# Fitting a minibinder to a peroxiredoxin

The surface this binder covers has an exposed strand edge, a helix rich in charged residues, and a hydrophobic patch between them. It belongs to a peroxiredoxin from an unclassified bacterium, and the binder is a 75-residue miniprotein. All structures and binding effects described here come from computation, not from measurement.

Target sequence: MGKPANSLFINLISAAPENTGKALRAGRKFLGAGWQVTLSINVEAVRILDPGIGNQLCPVAGKPVADLLRAFQAEGGQVLVGAECLKLAGLGPEHLFTDMRIAKFPLIEEALSVPGVVTLTW

Starting binder: GREIKAYADFIIRDDNGKPLLARMTESIDPETGERHLELEVSEQISEELLEEVREKYAPFFEDDDEEVEFTKKVR

Predicted starting complex, target first:
Amino acid sequence: MGKPANSLFINLISAAPENTGKALRAGRKFLGAGWQVTLSINVEAVRILDPGIGNQLCPVAGKPVADLLRAFQAEGGQVLVGAECLKLAGLGPEHLFTDMRIAKFPLIEEALSVPGVVTLTW
Amino acid sequence: GREIKAYADFIIRDDNGKPLLARMTESIDPETGERHLELEVSEQISEELLEEVREKYAPFFEDDDEEVEFTKKVR
């Protein structure tokens, strides 16, 4: 009978530093407010897992995108990564950070089936 | 024209519990850099509900001490 928890599903599809920075900033803000937050890294965004790109300074935060991503996870955010997109970018499982998961259908279904889930796309 | 930077999709419920589809979109004027938020809803909603929606969802796009120009559109 209780109301479902607030849940945010961020669909990150661009690797551009302003997109990644703003998406991670939004995700961390809502984690701090007690929301469940899942970040799906897909399409071109998987390239932020390449150290050459992820270690670039994000002008939104003044920190490397990879550091923002690690902070997001440390604060309780879940990260799902598109396997096919990862392979197409020339990346592999070794590029996943600890506790990142491949975005298999059951994980996606679980995240999107939360009643009242908000999707946010960057 | 304006460049869309991000959007959020969600369901809001009116006073009777009826589900309404909603999208909030952030766009930027490429010439001035001015940002704009627009809420698109499937039906007209009360001003009270509109303010609740803005307060809950605009923070996805806005910095803590920032307010972005905001409009509503019924579709």

At the start, the binder's first strand runs alongside the target strand from Val118 to Trp122. The binder's helix lies over the hydrophobic patch, and the loop after it reaches the target's Arg25 and Lys29. Each round mutates the template, meaning the best design so far, and is judged against it.

## The binder's sheet and helix

Round 1 makes E69V in the binder's fourth strand, where Glu69 has no lasting contact with the target. The variant outperforms the starting design in silico and becomes the template. Val69 makes no lasting contact either, but the pose shifts. Binder Tyr7 trades its backbone pairing with target Thr121 for a hydrogen bond to target Asn19, while binder Ala6 moves toward target Lys22 and binder Ala8 takes its place against target Trp122. Valine suits strands and may steady the binder's sheet, though the contacts do not explain the gain.

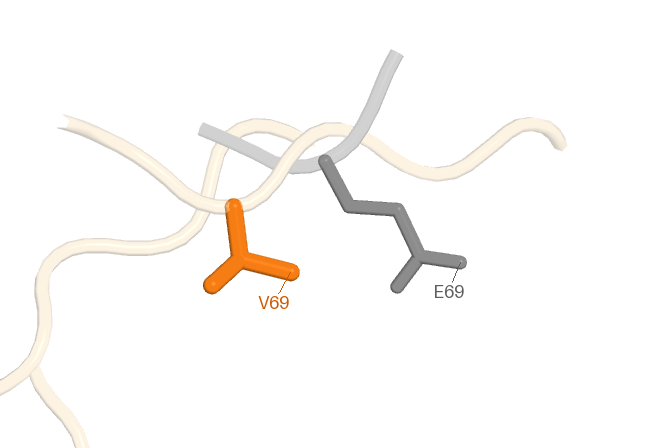
E69V, with no target residue near enough to draw; close-ups show the old side chain in gray, the new one in orange and target residues in blue. These views use one predicted model apiece and draw its polar contacts as dashes; the text follows the consensus of the predictions, so the two can differ.

Round 2 tries F60W in the binder's helix. Phe60 sits in the hydrophobic patch, against the target's Leu8, Phe30, Trp35, Val118 and Leu120. In silico, the variant underperforms by a wide margin. No reliable binding mode emerges, plausibly because tryptophan is too bulky for this enclosed site.

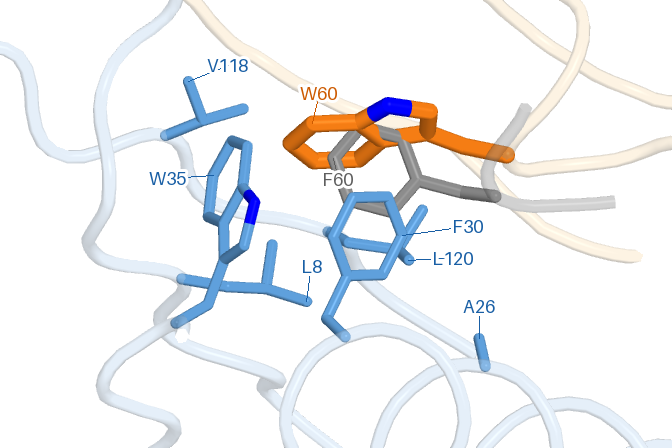
F60W among target Leu8, Phe30, Trp35, Val118 and Leu120.

Round 3 combines D9L and S46D. In the template, binder Asp9 pairs its backbone with target Thr121, while Ser46 lies in a loop with no persistent target contact. The pair greatly underperforms in silico, and the binder's placement becomes uncertain. Leucine could make the same backbone bond, so the contacts offer no clear explanation, and neither mutation can be blamed alone.

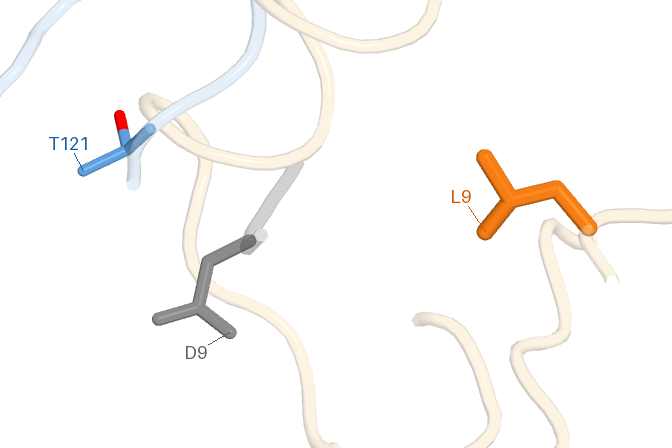
D9L near target Thr121, with the variant overlaid on the template's pose.

In round 4, F61M replaces a ring in the binder's helix that rests against target Trp122. This variant underperforms the template in silico. Its position on the target is unresolved, and a flexible methionine may be a poor substitute for a broad, rigid aromatic surface.

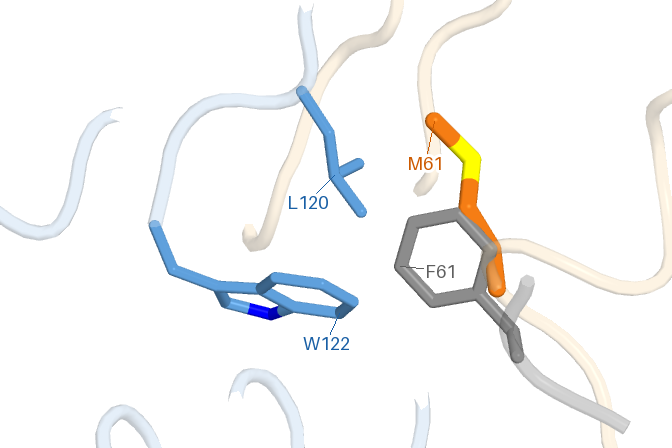
F61M beside target Leu120 and Trp122.

Round 5 introduces A6K and E62K. Binder Ala6 touches the target's Glu18 and Lys22, and binder Glu62 hydrogen-bonds through its backbone to target Lys29. Together the mutations underperform heavily in silico, with no dependable pose. Both add positive charge near a helix that already carries several basic residues, so repulsion is plausible, as is crowding at position 6. Their effects cannot be separated here.

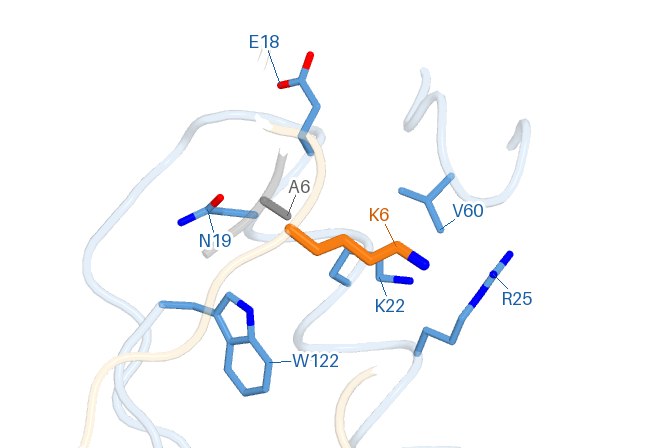
A6K, overlaid on the template's pose, near target Glu18, Asn19, Lys22, Arg25 and Trp122.

Round 6 tests Y7E in the binder's first strand, where the backbone of Tyr7 bonds to target Asn19. The result underperforms in silico. Glu7 keeps that bond, so the contacts do not account for the loss. Glutamate favors strands less than tyrosine does and may support this one less well.

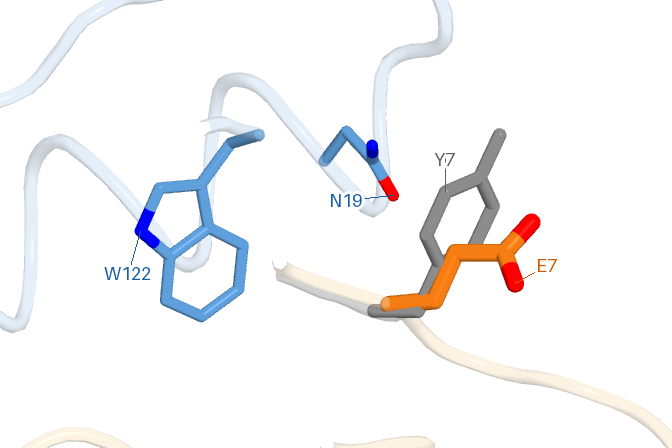
Y7E near target Asn19 and Trp122.

## The hydrophobic patch

Round 7 makes F60L, again replacing the binder ring that meets target Leu8, Phe30, Trp35, Val118 and Leu120. The variant outperforms the template in silico by a large margin and takes its place, carrying E69V along. Leu60 nestles against the target's Leu8 and Phe30, and the pose shifts back toward the starting arrangement. Binder Tyr7 pairs with target Thr121 again, and binder Ala6 returns to target Trp122. The smaller side chain probably lets the helix and strand seat well at the same time. A residue can touch fewer neighbors and still fit better.

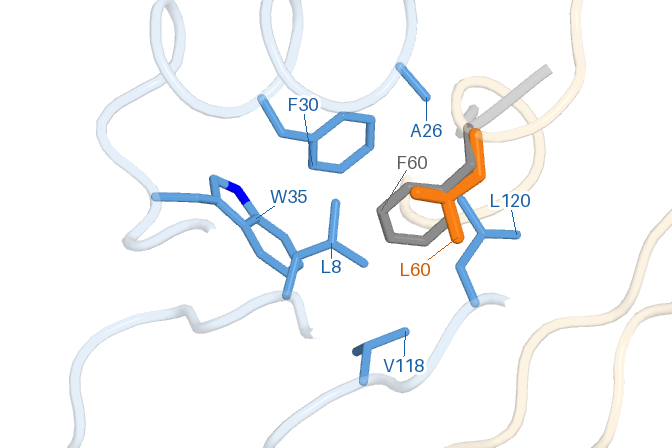
F60L among target Leu8, Phe30, Trp35, Val118 and Leu120.

Round 8 turns to binder Tyr57, a helix residue leaning on target Val118, with Y57M. In silico, methionine underperforms tyrosine. Met57 still reaches Val118, which suggests that the ring's shape or rigidity contributes something beyond simple contact.

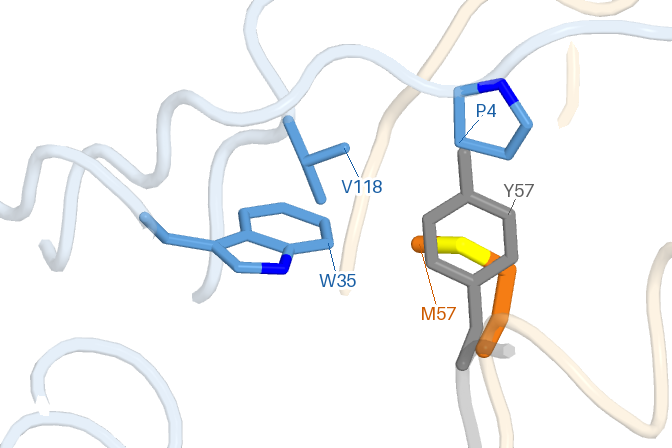
Y57M near target Pro4, Trp35 and Val118.

Target Val118 also meets Phe10 of the binder's first strand, which round 9 mutates with F10A. The variant severely underperforms in silico. It cannot be placed with confidence, probably because a methyl group leaves a gap where the ring covered the valine.

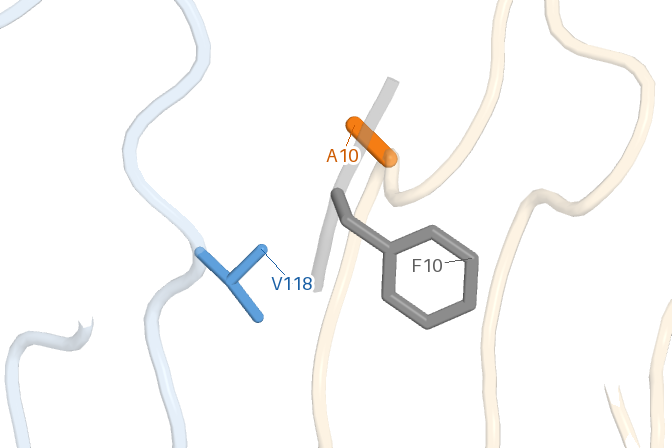
F10A beside target Val118.

Round 10 tries F10L at the same contact with target Val118. This variant performs about level with the template in silico, and Phe10 stays. Leu10 only grazes the valine, so close contact there is not the whole explanation. Taken with the alanine result, the position seems to need hydrophobic bulk, perhaps partly to support the binder's own fold, but not necessarily a ring.

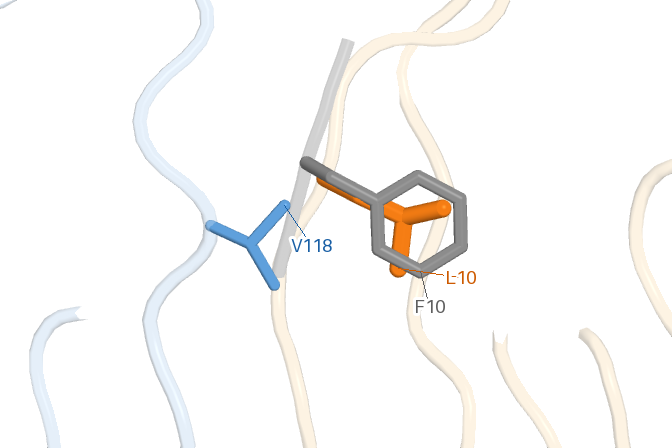
F10L beside target Val118.

## The paired strand and the charged rim

Round 11 makes A6M, where binder Ala6 lies against target Trp122. In silico it falls far short, underperforming the template. Met6 touches both Lys22 and Trp122 on the target, but the strand slips. Binder Tyr7 loses target Thr121, and binder Asp9 switches its backbone pairing from target Thr119 to Thr121. The longer side chain apparently cannot fit without displacing the strand.

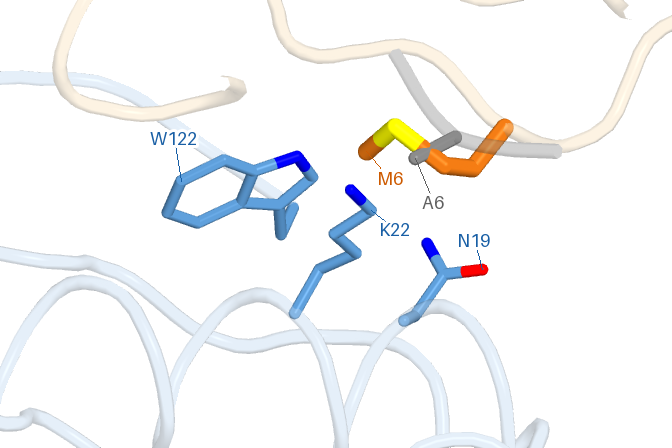
A6M near target Asn19, Lys22 and Trp122, with the old binder overlaid on the new pose.

Round 12 replaces the same alanine next to target Trp122 with A6H. Histidine also underperforms by a wide margin in silico, and yields no trustworthy pose. Every larger residue tried here, including the lysine in round 5's pair, accompanies a large loss, which points to limited space.

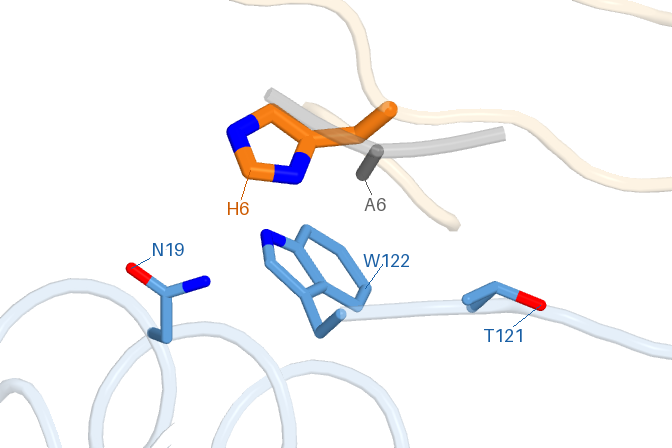
A6H near target Asn19, Thr121 and Trp122.

In round 13, D63W changes a binder loop residue that forms salt bridges with the target's Lys22 and Arg25. The mutation underperforms in silico. Trp63 lies against Lys22, and binder Asp64 picks up a salt bridge to Arg25, but binder Pro59 loses its backbone bond to target Lys29. A carboxylate appears to suit this positive rim better than a large neutral ring, even when a neighbor partly compensates.

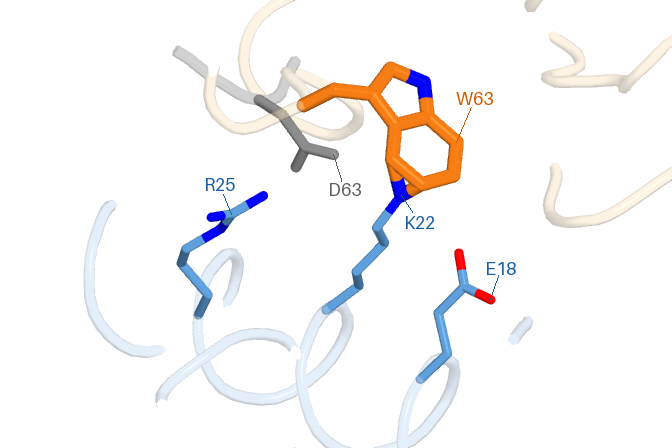
D63W near target Glu18, Lys22 and Arg25.

Round 14 tests A8D in the paired strand, where binder Ala8 faces target Leu120. The variant underperforms dramatically in silico. No convincing complex forms, likely because it is costly to bury a charge against leucine, and aspartate is also a poor strand former.

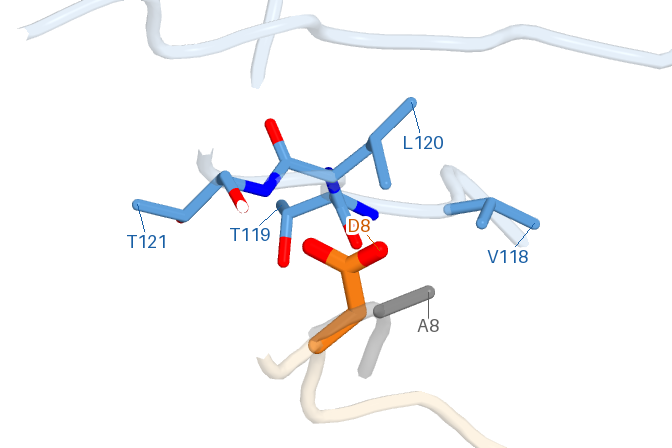
A8D, overlaid on the template's pose, beside target Val118, Thr119, Leu120 and Thr121.

## The helix and nearby loops

Round 15 makes L60I, exchanging the binder leucine that contacts target Leu8 and Phe30 for its isomer. Isoleucine underperforms in silico, and the gap is large. Ile60 touches the target's Phe30 and Leu120 but no longer Leu8. It branches closer to the backbone, which may limit its reach and suit the helix less well. Alongside phenylalanine and tryptophan, it suggests that this site selects for shape as well as size.

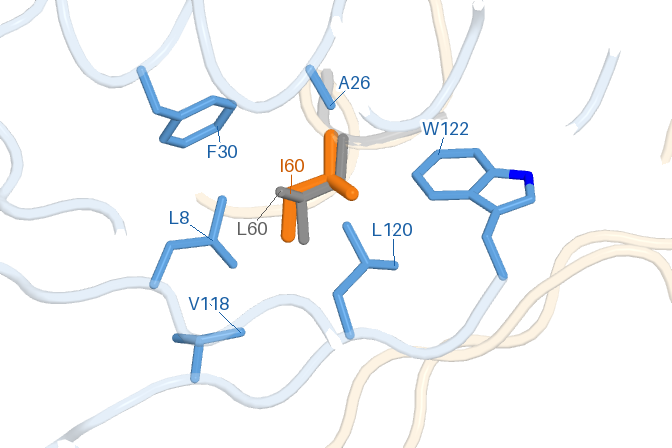
L60I among target Leu8, Ala26, Phe30, Leu120 and Trp122.

Round 16 pairs K56R with K73R. Lys56 in the binder's helix only brushes the target's Phe30 and Trp35, and Lys73 in its fourth strand has no regular target contact. The double mutant outperforms the template in silico, and both mutations are carried forward. Arg56 hydrogen-bonds to target Asn6 and lies against target Trp35, while Arg73 stays out of the interface. Arginine's flat, hydrogen-bonding tip suits such neighbors, making K56R the likelier contributor, but neither mutation is tested alone.

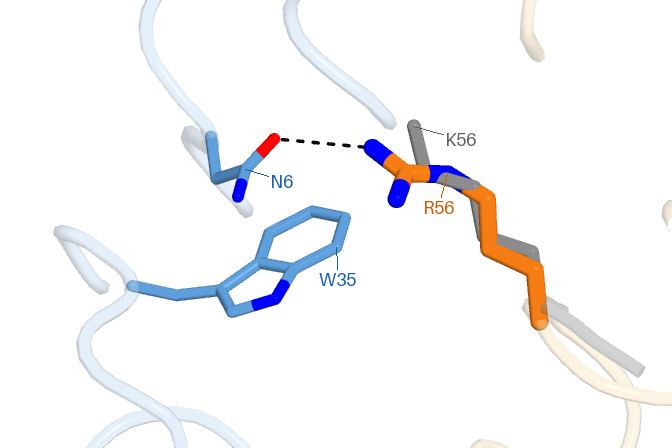
K56R beside target Asn6 and Trp35.

Round 17 tries E62V in the binder loop, where Glu62 bonds through its backbone to target Lys29. The variant roughly matches the template in silico and is not kept. Val62 preserves the bond, and binder Phe61 gains a backbone bond to target Lys22 with no evident benefit.

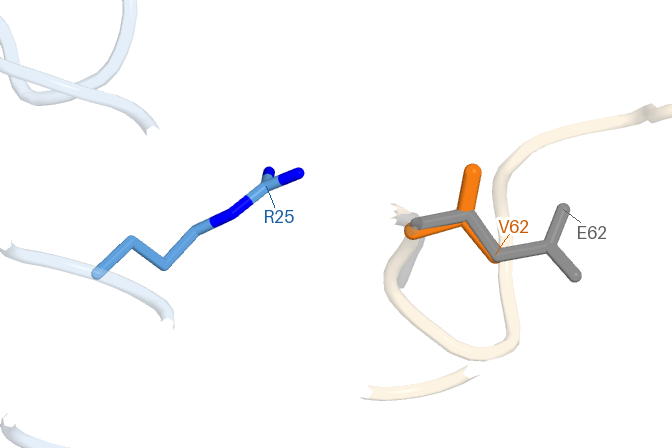
E62V near target Arg25.

Round 18 makes E62Q at the same link to target Lys29, removing the charge while keeping a similar shape. In silico performance is essentially unchanged, so Glu62 remains. Gln62 also retains the bond. This position probably tolerates both substitutions because its contact uses the backbone.

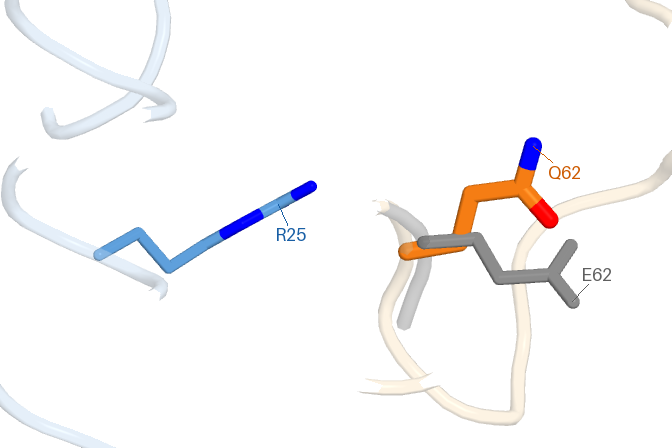
E62Q near target Arg25.

Round 19 reverses a charge with E43K, in a binder loop that has no sustained contact with the target. The variant comes out about even in silico, and the template stands. Lys43 stays clear of the target too, consistent with a position that has little role at the interface. Binder Glu62 gains a salt bridge to target Lys22, without an apparent advantage.

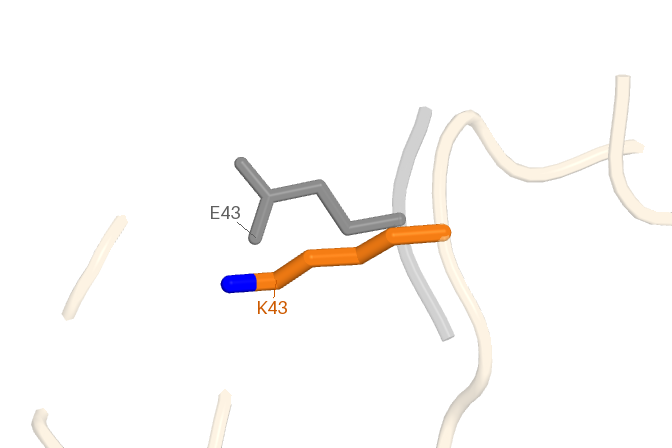
E43K, with no target residue close enough to draw.

## The resulting complex

The best design is the template from round 16, carrying K56R, F60L, E69V and K73R. It far outperforms the starting binder in silico, and its interface is predicted with confidence.

Final binder: GREIKAYADFIIRDDNGKPLLARMTESIDPETGERHLELEVSEQISEELLEEVRERYAPLFEDDDEEVVFTKRVR

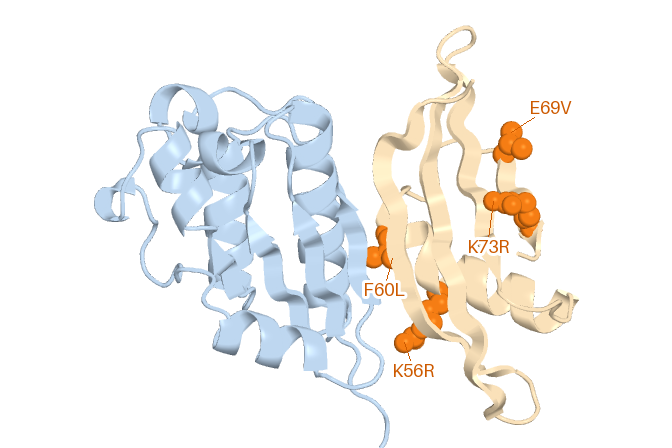
The whole final complex, with the target in pale blue, the binder in pale orange and the side chains that differ from the start as orange spheres.

## What this target wants

The predictions favor a binder strand paired with the target's exposed edge, with binder Tyr7 bonded to target Thr121 and binder Asp9 to target Thr119. Along that strand, they favor alanine at binder positions 6 and 8, facing target Trp122 and Leu120, tyrosine over glutamate at 7, and a sizeable hydrophobic residue at 10, near target Val118.

In the binder's helix, they favor leucine at 60, which in the final model meets target Leu8, Phe30 and Leu120. Aromatic rings at 57 and 61 fare better than methionine. Arginine at 56 suits target Asn6 and Trp35, although its predicted benefit is seen only together with K73R.

At the rim, the models favor acidic side chains facing the target's basic helix. Binder Asp63 forms salt bridges with target Arg25 and Lys29, supported by binder Glu26 at target Lys22 and binder Glu66 at target Arg25. Binder positions 43 and 62 look more permissive, and valine is favored at 69 for reasons the contacts do not reveal.

The predictions argue against bulk at binder position 6, a buried charge at 8, a very small residue at 10, an aromatic ring or isoleucine at 60, and trading the charge at 63 for a large ring.